Biochemist: The target is subunit 1 of an archaeal molybdopterin converting factor. Its site mixes aromatic rings and prolines with charged side chains, so how does a binder cover the greasy parts while accommodating the charges?

The target sequence is: MVTVKFFASFREKIGKSEIKLSTGGETTVENVIEALEKKIPGLKKLIAEGNAVVALNEEVAAEDAVVKEGDEIAIFPPVSGGCRHD

The starting minibinder is: QNILEQLANRFRRLLRRALGGRPLSVDAISQIMFSAALELAAENGGRDLNLLIRFAIRFAEKFEATGDEDKIDEILEEVQEEVEEEEAAELSQ

A model of the two together, with the target as the first chain:
């Protein structure tokens, strides 16, 4: 299982602090986000609009970072007061 | 002096300014921490990015569990001790 945690405005908007995913083996951050989109429709849009930072085991991670069994992913927005018009 | 103390102090300053305007939700307070960490990392040329993010994530986990503003200073101290201890252990391996 991989644990994905949502913080701050993402936690509020999604209505959950975490979700656990079965990945069937090694995957990537990008693939985890695709799997999350299926469970939380609109998540990718929230991530894009919020300029989300994605951390893997408490370190900022790229889309192609390898995700393994037992890993933790944190998703959080980079700025407070991001209530600007788009 | 150290970077984690700088983050904690920046967070406190930003929190005081924000609270002076109106009450904040638990999630808005956590947002201030993440913003403070990324701002400080950017000012530092990206050097301590992962350390600052570790601190911010640990703070948000503990704070969001109860939402208790009276515990903020306690949580800041606890997280700093945890992260510094882990850093010291990593260096000694």
């Amino acid at each position: 299982m991989v644990t994905v945690k949502f913080f701050a405005s993402f936690r509020e908007k999604i209505g959950k602090s975490e979700i656990k995913l079965s990945t069937g083996g090694e995957t990537t951050v990008e693939n985890v986000i695709e799997a999350l989109e299926k469970k939380i429709p609109g998540l990718k849009k929230l991530i894009a609009e919020g300029n989300a930072v994605v951390a893997l085991n408490e370190e900022v991670a790229a889309e192609d970072a390898v995700v393994k069994e037992g890993d933790e992913i944190a998703i959080f927005p980079p700025v407070s007061g991001g209530c600007r018009h788009d | 002096q150290n970077i984690l103390e700088q983050l904690a102090n920046r967070f406190r300053r930003l929190l005081r300014r924000a609270l002076g305007g109106r009450p904040l939700s638990v999630d808005a307070i956590s947002q201030i921490m993440f913003s403070a960490a990324l701002e400080l990392a950017a000012e530092n040329g990206g050097r301590d990015l992962n350390l600052l993010i570790r601190f911010a994530i640990r703070f948000a986990e503990k704070f969001e569990a109860t939402g208790d503003e009276d515990k903020i200073d306690e949580i800041l101290e606890e997280v700093q001790e945890e992260v510094e201890e882990e850093e010291a252990a990593e260096l000694s391996q």

Structural biologist: It presents its second and third helices to that surface. Every structure and binding outcome here is computed rather than measured. We compare each variant with the template, the best design so far, and substitutions are always in the binder.

Biochemist: Asp27, in the second helix, touches target Ala8 and Glu12 and forms a salt bridge with target Arg11. Would Asp27→Val leave binding unaffected?

Structural biologist: Yes, essentially unaffected in the prediction, so the template stays. Valine contacts target Ala8, Ser9 and Glu12. Losing the salt bridge may be offset by removing a negative charge beside Glu12.

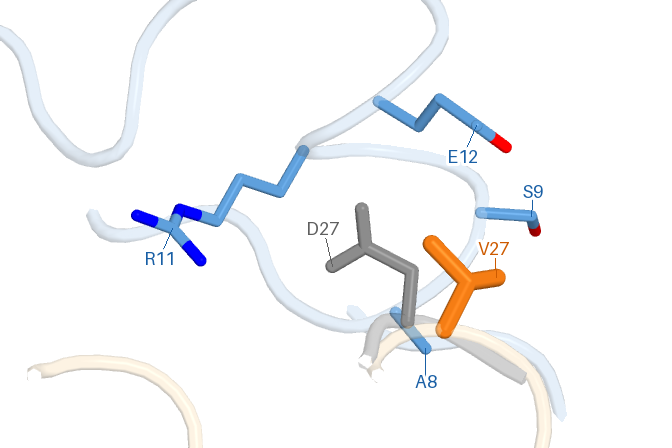
Asp27→Val near target Ala8, Ser9, Arg11 and Glu12, with the old side chain gray, the new one orange and target residues blue. The close-ups each come from a single predicted structure, whose polar contacts are dashed; only those that persist from model to model count as bonds in the text.

Biochemist: Ala60, in the third helix, rests against target Phe7. Would you expect Ala60→Trp to help engagement?

Structural biologist: No, it is predicted to hinder engagement severely. Tryptophan reaches target Phe7 and Arg11, but binder residues Ile57, Glu61 and Glu64 each lose a contact. The bulky ring probably pushes the surfaces apart.

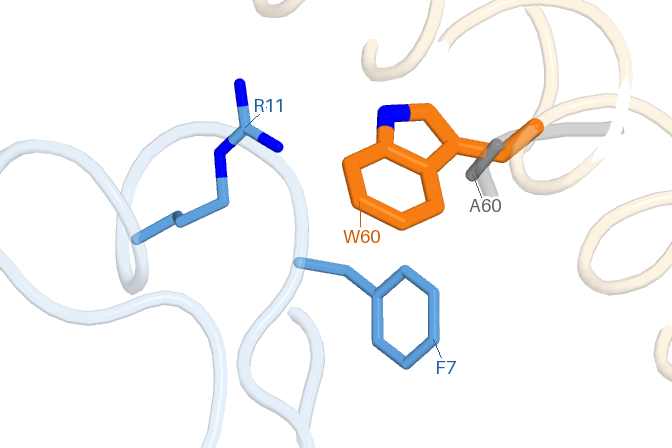
Ala60→Trp with target Phe7 and Arg11.

Biochemist: Phe34, in the second helix, lies against target Phe7 and Phe76. Tighter or looser after Phe34→Arg?

Structural biologist: Much looser, by prediction. No reliable bound arrangement emerges, so I can't describe new contacts. Burying a charge in this aromatic patch is presumably costly.

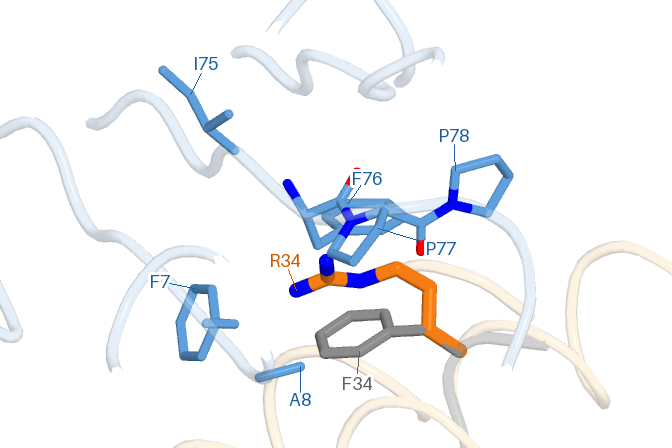
Phe34→Arg overlaid on the template's pose, with target Phe7, Phe76 and nearby residues.

Biochemist: Arg54, in the third helix, makes a salt bridge with target Glu58. Is Arg54→Phe favourable or unfavourable?

Structural biologist: Unfavourable for modelled binding. The ring still touches Glu58 but cannot donate a hydrogen bond, which probably leaves the carboxylate less well satisfied.

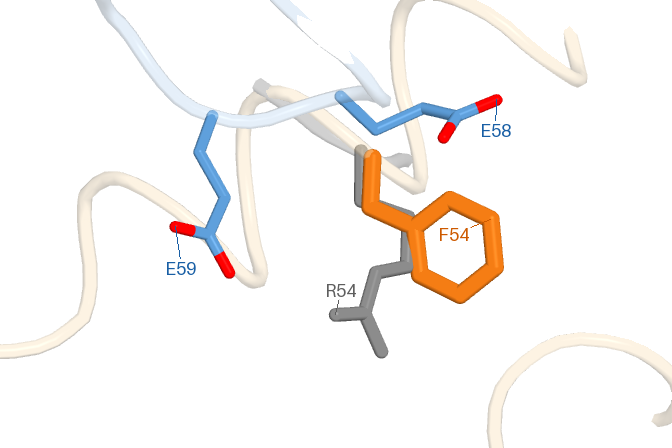
Arg54→Phe with target Glu58 and Glu59.

Biochemist: Is Arg54→Gln, replacing that same salt-bridging residue, likely to gain or lose affinity?

Structural biologist: Likely neither; predicted affinity holds. Glutamine hydrogen-bonds to target Glu58, and binder Phe34 picks up a contact with target Ala8. A neutral polar partner seems sufficient, though the template keeps arginine.

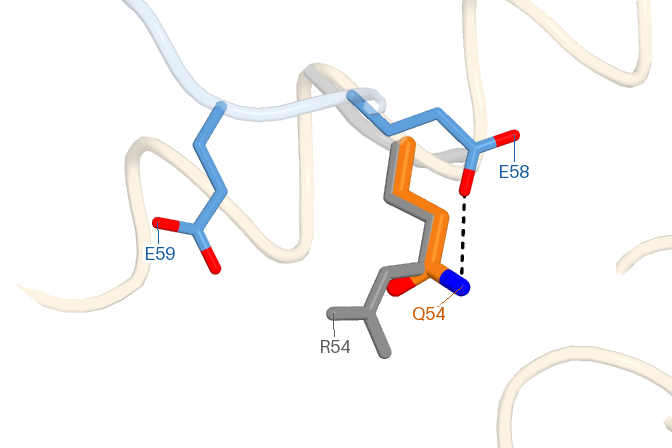
Arg54→Gln with target Glu58 and Glu59.

Biochemist: Gln31, in the second helix, touches target Ala8, Pro77, Val79 and Ser80, and hydrogen-bonds to the backbone of Pro77 and Val79. Would Gln31→Val leave binding unaffected?

Structural biologist: Yes, predicted binding hardly changes. Valine touches only Val79 and Ser80, while binder Arg58 and Glu64 gain packing against target Glu58 and Phe7, respectively. Glutamine's hydrogen bonds may barely repay the cost of shedding water.

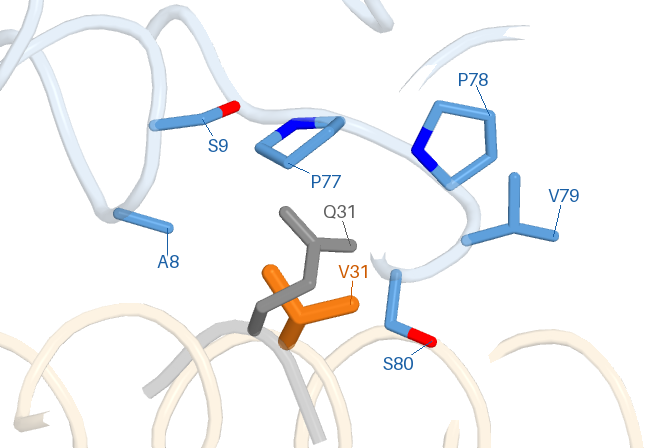
Gln31→Val with target Ala8, Ser9 and Pro77 through Ser80.

Biochemist: Leu38, further along that helix, meets target Pro78. Should Leu38→Phe help engagement?

Structural biologist: No, modelled engagement seems unaffected. The ring contacts target Val53 and Phe76 instead, apparently trading one nonpolar contact surface for another of similar worth.

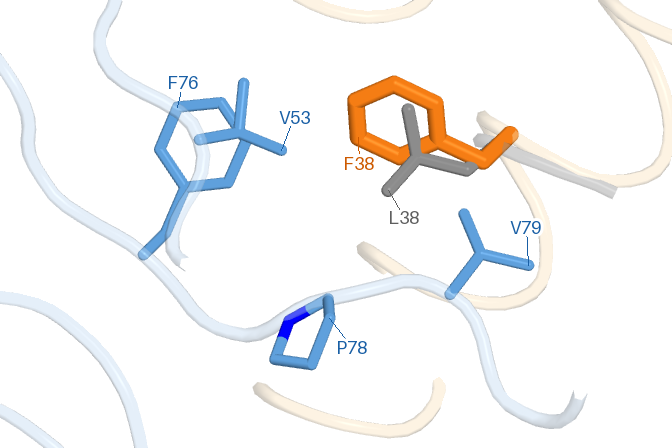
Leu38→Phe with target Val53, Phe76, Pro78 and Val79.

Biochemist: Back to Ala60, against target Phe7. Tighter or looser after Ala60→Ile?

Structural biologist: Looser in the prediction, though less drastically than with tryptophan. Isoleucine still touches Phe7, but binder Ile57 loses target Phe7 and Ala74, and binder Glu64 loses its hydrogen bond to the backbone of target Ala8. Even this much bulk seems to disturb the neighbours.

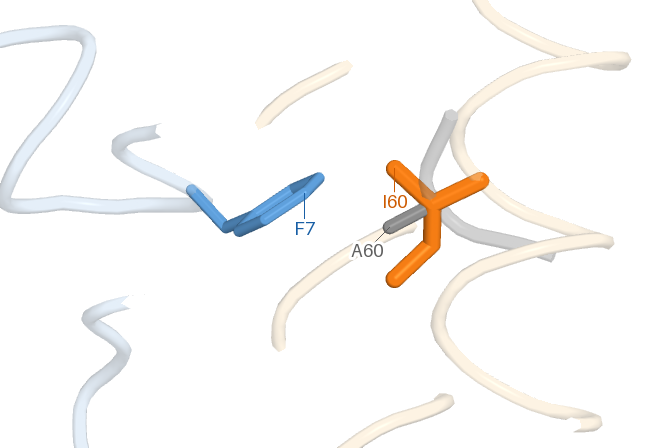
Ala60→Ile with target Phe7.

Biochemist: Asp27 sits between target Arg11 and Glu12. Is Asp27→Glu favourable or unfavourable?

Structural biologist: Neither; it is predicted to be neutral. Glutamate keeps both the salt bridge to Arg11 and the like charge near Glu12, so the balance probably stays put. Binder Arg58 also gains packing against target Glu58.

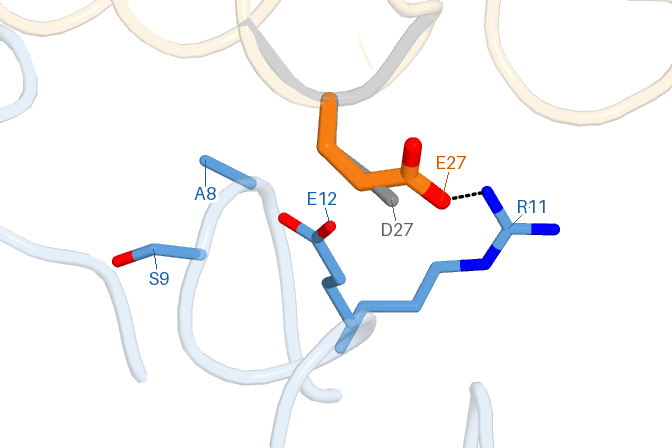
Asp27→Glu with target Ala8, Ser9, Arg11 and Glu12.

Biochemist: Ser30, in the second helix, touches target Ala8. Would Ser30→Ala gain or lose affinity?

Structural biologist: Probably neither, in the model. Alanine only grazes Ala8, and binder Glu64 loses its hydrogen bond to that residue's backbone. Neither interaction appears essential.

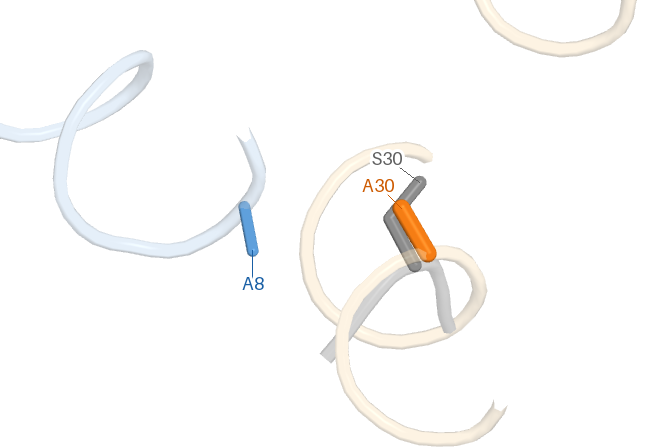
Ser30→Ala with target Ala8.

Biochemist: Would Arg54→Ser leave binding unaffected, given arginine's salt bridge with target Glu58?

Structural biologist: Yes, essentially unaffected by prediction. Serine touches Glu58 and hydrogen-bonds to it. Taken with glutamine and phenylalanine, this suggests that donating a hydrogen bond matters more here than length or charge.

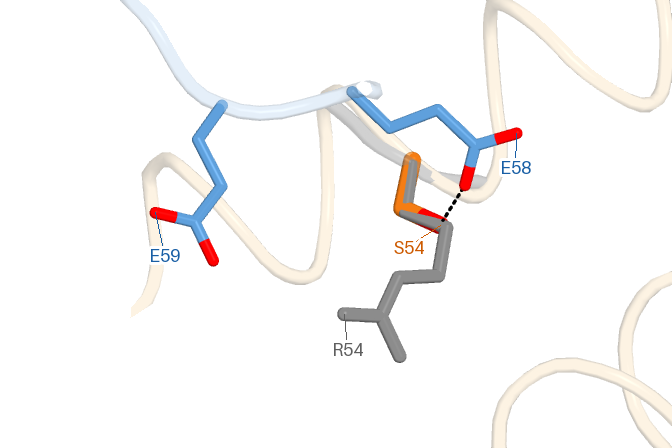
Arg54→Ser with target Glu58 and Glu59.

Biochemist: Would you expect Leu38→Ile, at the contact with target Pro78, to help?

Structural biologist: No, predicted engagement stays about level. Isoleucine keeps that contact, and binder Arg58 adds packing against target Glu58. The position seems to accept several hydrophobic shapes.

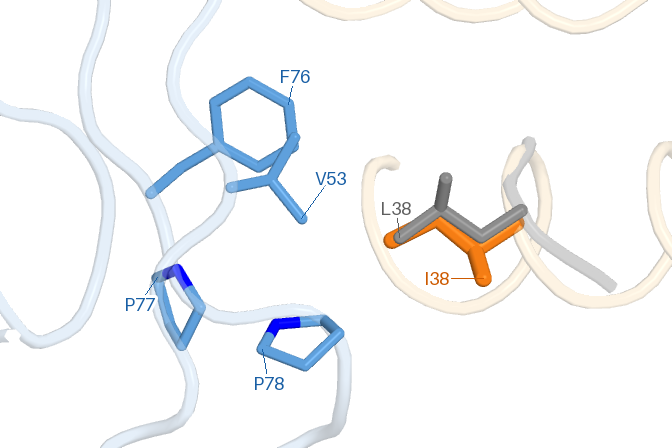
Leu38→Ile with target Val53, Phe76, Pro77 and Pro78.

Biochemist: Tighter or looser after Ala60→Lys, where the methyl group meets target Phe7?

Structural biologist: Far looser, as modelled, with no dependable placement of the binder. Lysine likely brings the same crowding as the other large residues, plus a charge that is hard to bury. The starting design remains the template.

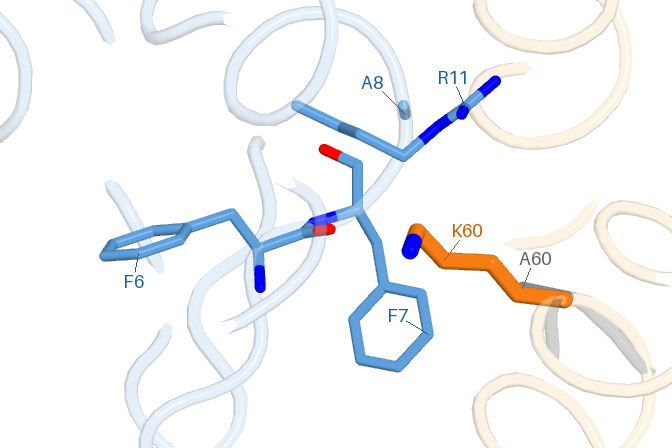
Ala60→Lys overlaid on the template's pose, with target Phe6, Phe7, Ala8 and Arg11.

Biochemist: Gln31 touches target Ala8 and hydrogen-bonds to the loop carrying target Pro77 and Val79. Is Gln31→Gly favourable or unfavourable?

Structural biologist: Favourable for predicted binding, and this variant becomes the template. Glycine merely brushes Ala8, so the contacts don't explain the gain. Perhaps removing the side chain gives the loop room that neither glutamine nor valine allows.

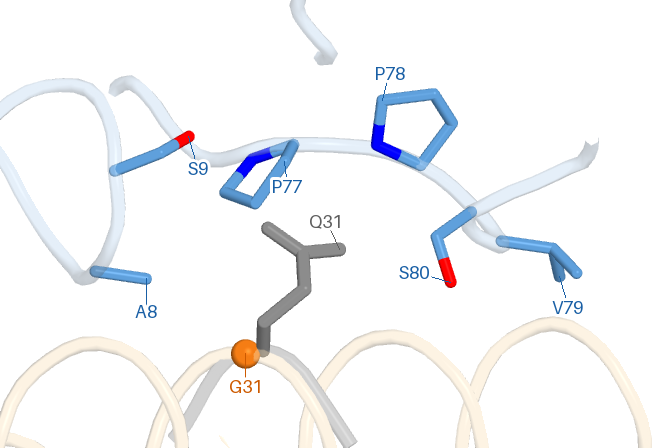
Gln31→Gly with target Ala8, Ser9 and Pro77 through Ser80.

Biochemist: On that template, Ser30 still touches target Ala8. Is Ser30→Gln likely to gain or lose affinity?

Structural biologist: Likely neither; computed affinity holds. Glutamine contacts target Phe7 and Ala8 and hydrogen-bonds to the Ala8 backbone, while binder Glu64 loses its own bond there. It looks like an even exchange, and serine stays.

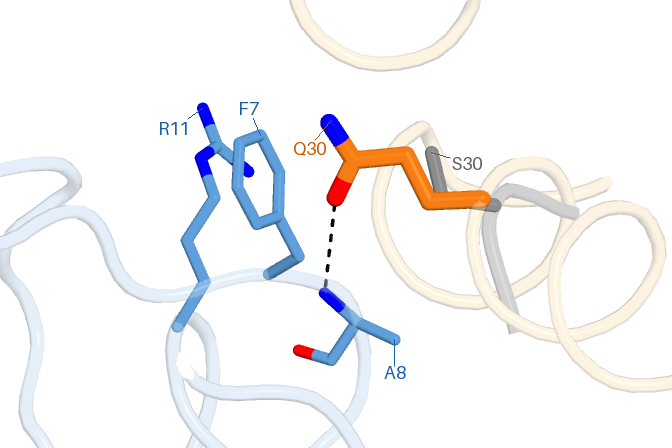
Ser30→Gln with target Phe7, Ala8 and Arg11.

Biochemist: Phe34 spans target Phe7 and Phe76. Would Phe34→Ile leave binding unaffected?

Structural biologist: No, predicted binding drops sharply. Isoleucine keeps Phe76 but loses Phe7. Being hydrophobic seems insufficient; the broad ring is probably needed to bridge both aromatics.

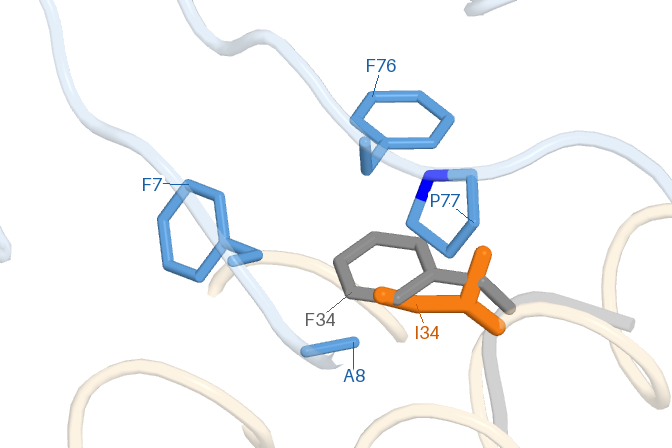
Phe34→Ile with target Phe7, Ala8, Phe76 and Pro77.

Biochemist: Glu61, in the third helix, forms a salt bridge with target Lys5, touches target Phe7 and lies near the like charge of target Glu72. Would you expect Glu61→Trp to help?

Structural biologist: Yes, it is predicted to help, and it joins Gly31 in the template. Tryptophan lies against target Lys5, Phe7, Ser17 and Glu18, and binder Glu64 gains contact with Phe7. Broader packing and relief from Glu72 repulsion plausibly outweigh the lost salt bridge.

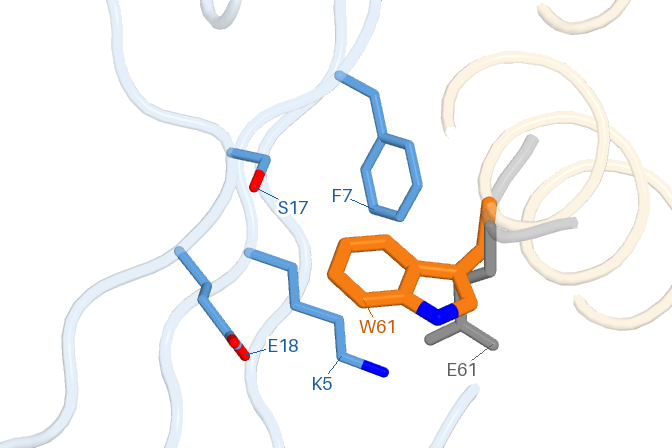
Glu61→Trp with target Lys5, Phe7, Ser17 and Glu18.

Biochemist: Asp27 still touches target Ala8, Arg11 and Glu12, ion-pairing with the arginine. Tighter or looser after Asp27→Asn?

Structural biologist: Neither, really, in the prediction. Asparagine touches Ala8 and Glu12 and hydrogen-bonds to Arg11. As with valine, the attraction and repulsion given up may roughly cancel.

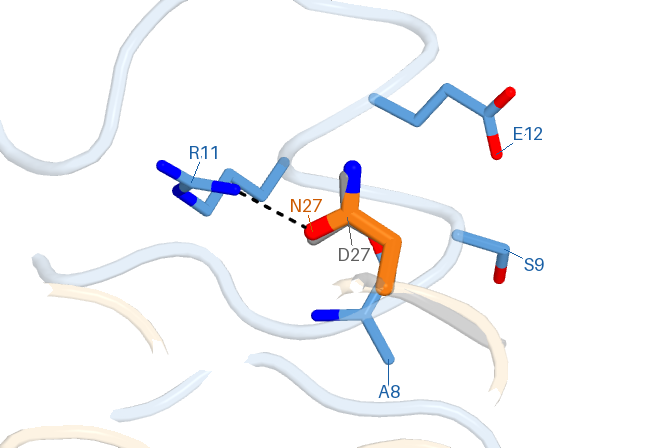
Asp27→Asn with target Ala8, Ser9, Arg11 and Glu12.

Biochemist: Arg17, in the binder's first helix, has no consistent contact with the target. Is Arg17→Leu favourable or unfavourable?

Structural biologist: Neither; modelled binding looks unchanged, and arginine stays. Leucine makes no consistent contact either, so the position probably lies outside the working interface.

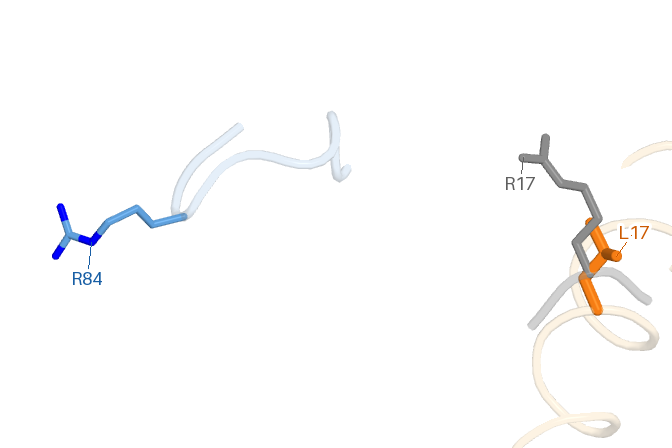
Arg17→Leu with target Arg84.

Biochemist: Which design is best overall?

Structural biologist: The one carrying Gln31→Gly and Glu61→Trp. It is predicted to bind far better than the start, with a confidently modelled interface.

Its sequence is: QNILEQLANRFRRLLRRALGGRPLSVDAISGIMFSAALELAAENGGRDLNLLIRFAIRFAWKFEATGDEDKIDEILEEVQEEVEEEEAAELSQ

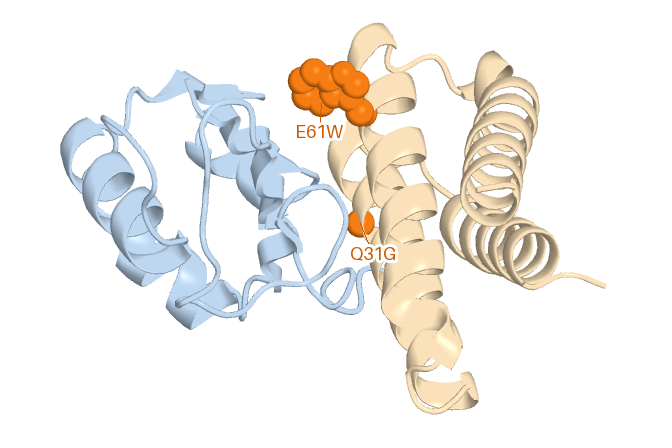
The final complex, with the target pale blue, the binder pale orange and the substituted residues as orange spheres.

Biochemist: So what does this target want from a binder?

Structural biologist: The predictions favour a close fit around target Phe7 and Phe76. They favour phenylalanine at binder position 34 to bridge those rings, little alanine at 60, and tryptophan at 61 to spread across the neighbouring strands. Binder Ile53 and Ile57 also pack on this patch, and Glu64 pairs with target Arg11, although none of these three was varied.

Glycine is preferred at binder position 31, for uncertain reasons. Position 54 suits a hydrogen-bond donor for target Glu58, charged or not, and 38 accepts leucine, isoleucine or phenylalanine. Positions 27 and 30 tolerate every substitution tried. The changes to avoid, on these predictions, are enlarging position 60, swapping the ring at 34 for a charged or branched side chain, and putting a nonpolar ring at 54.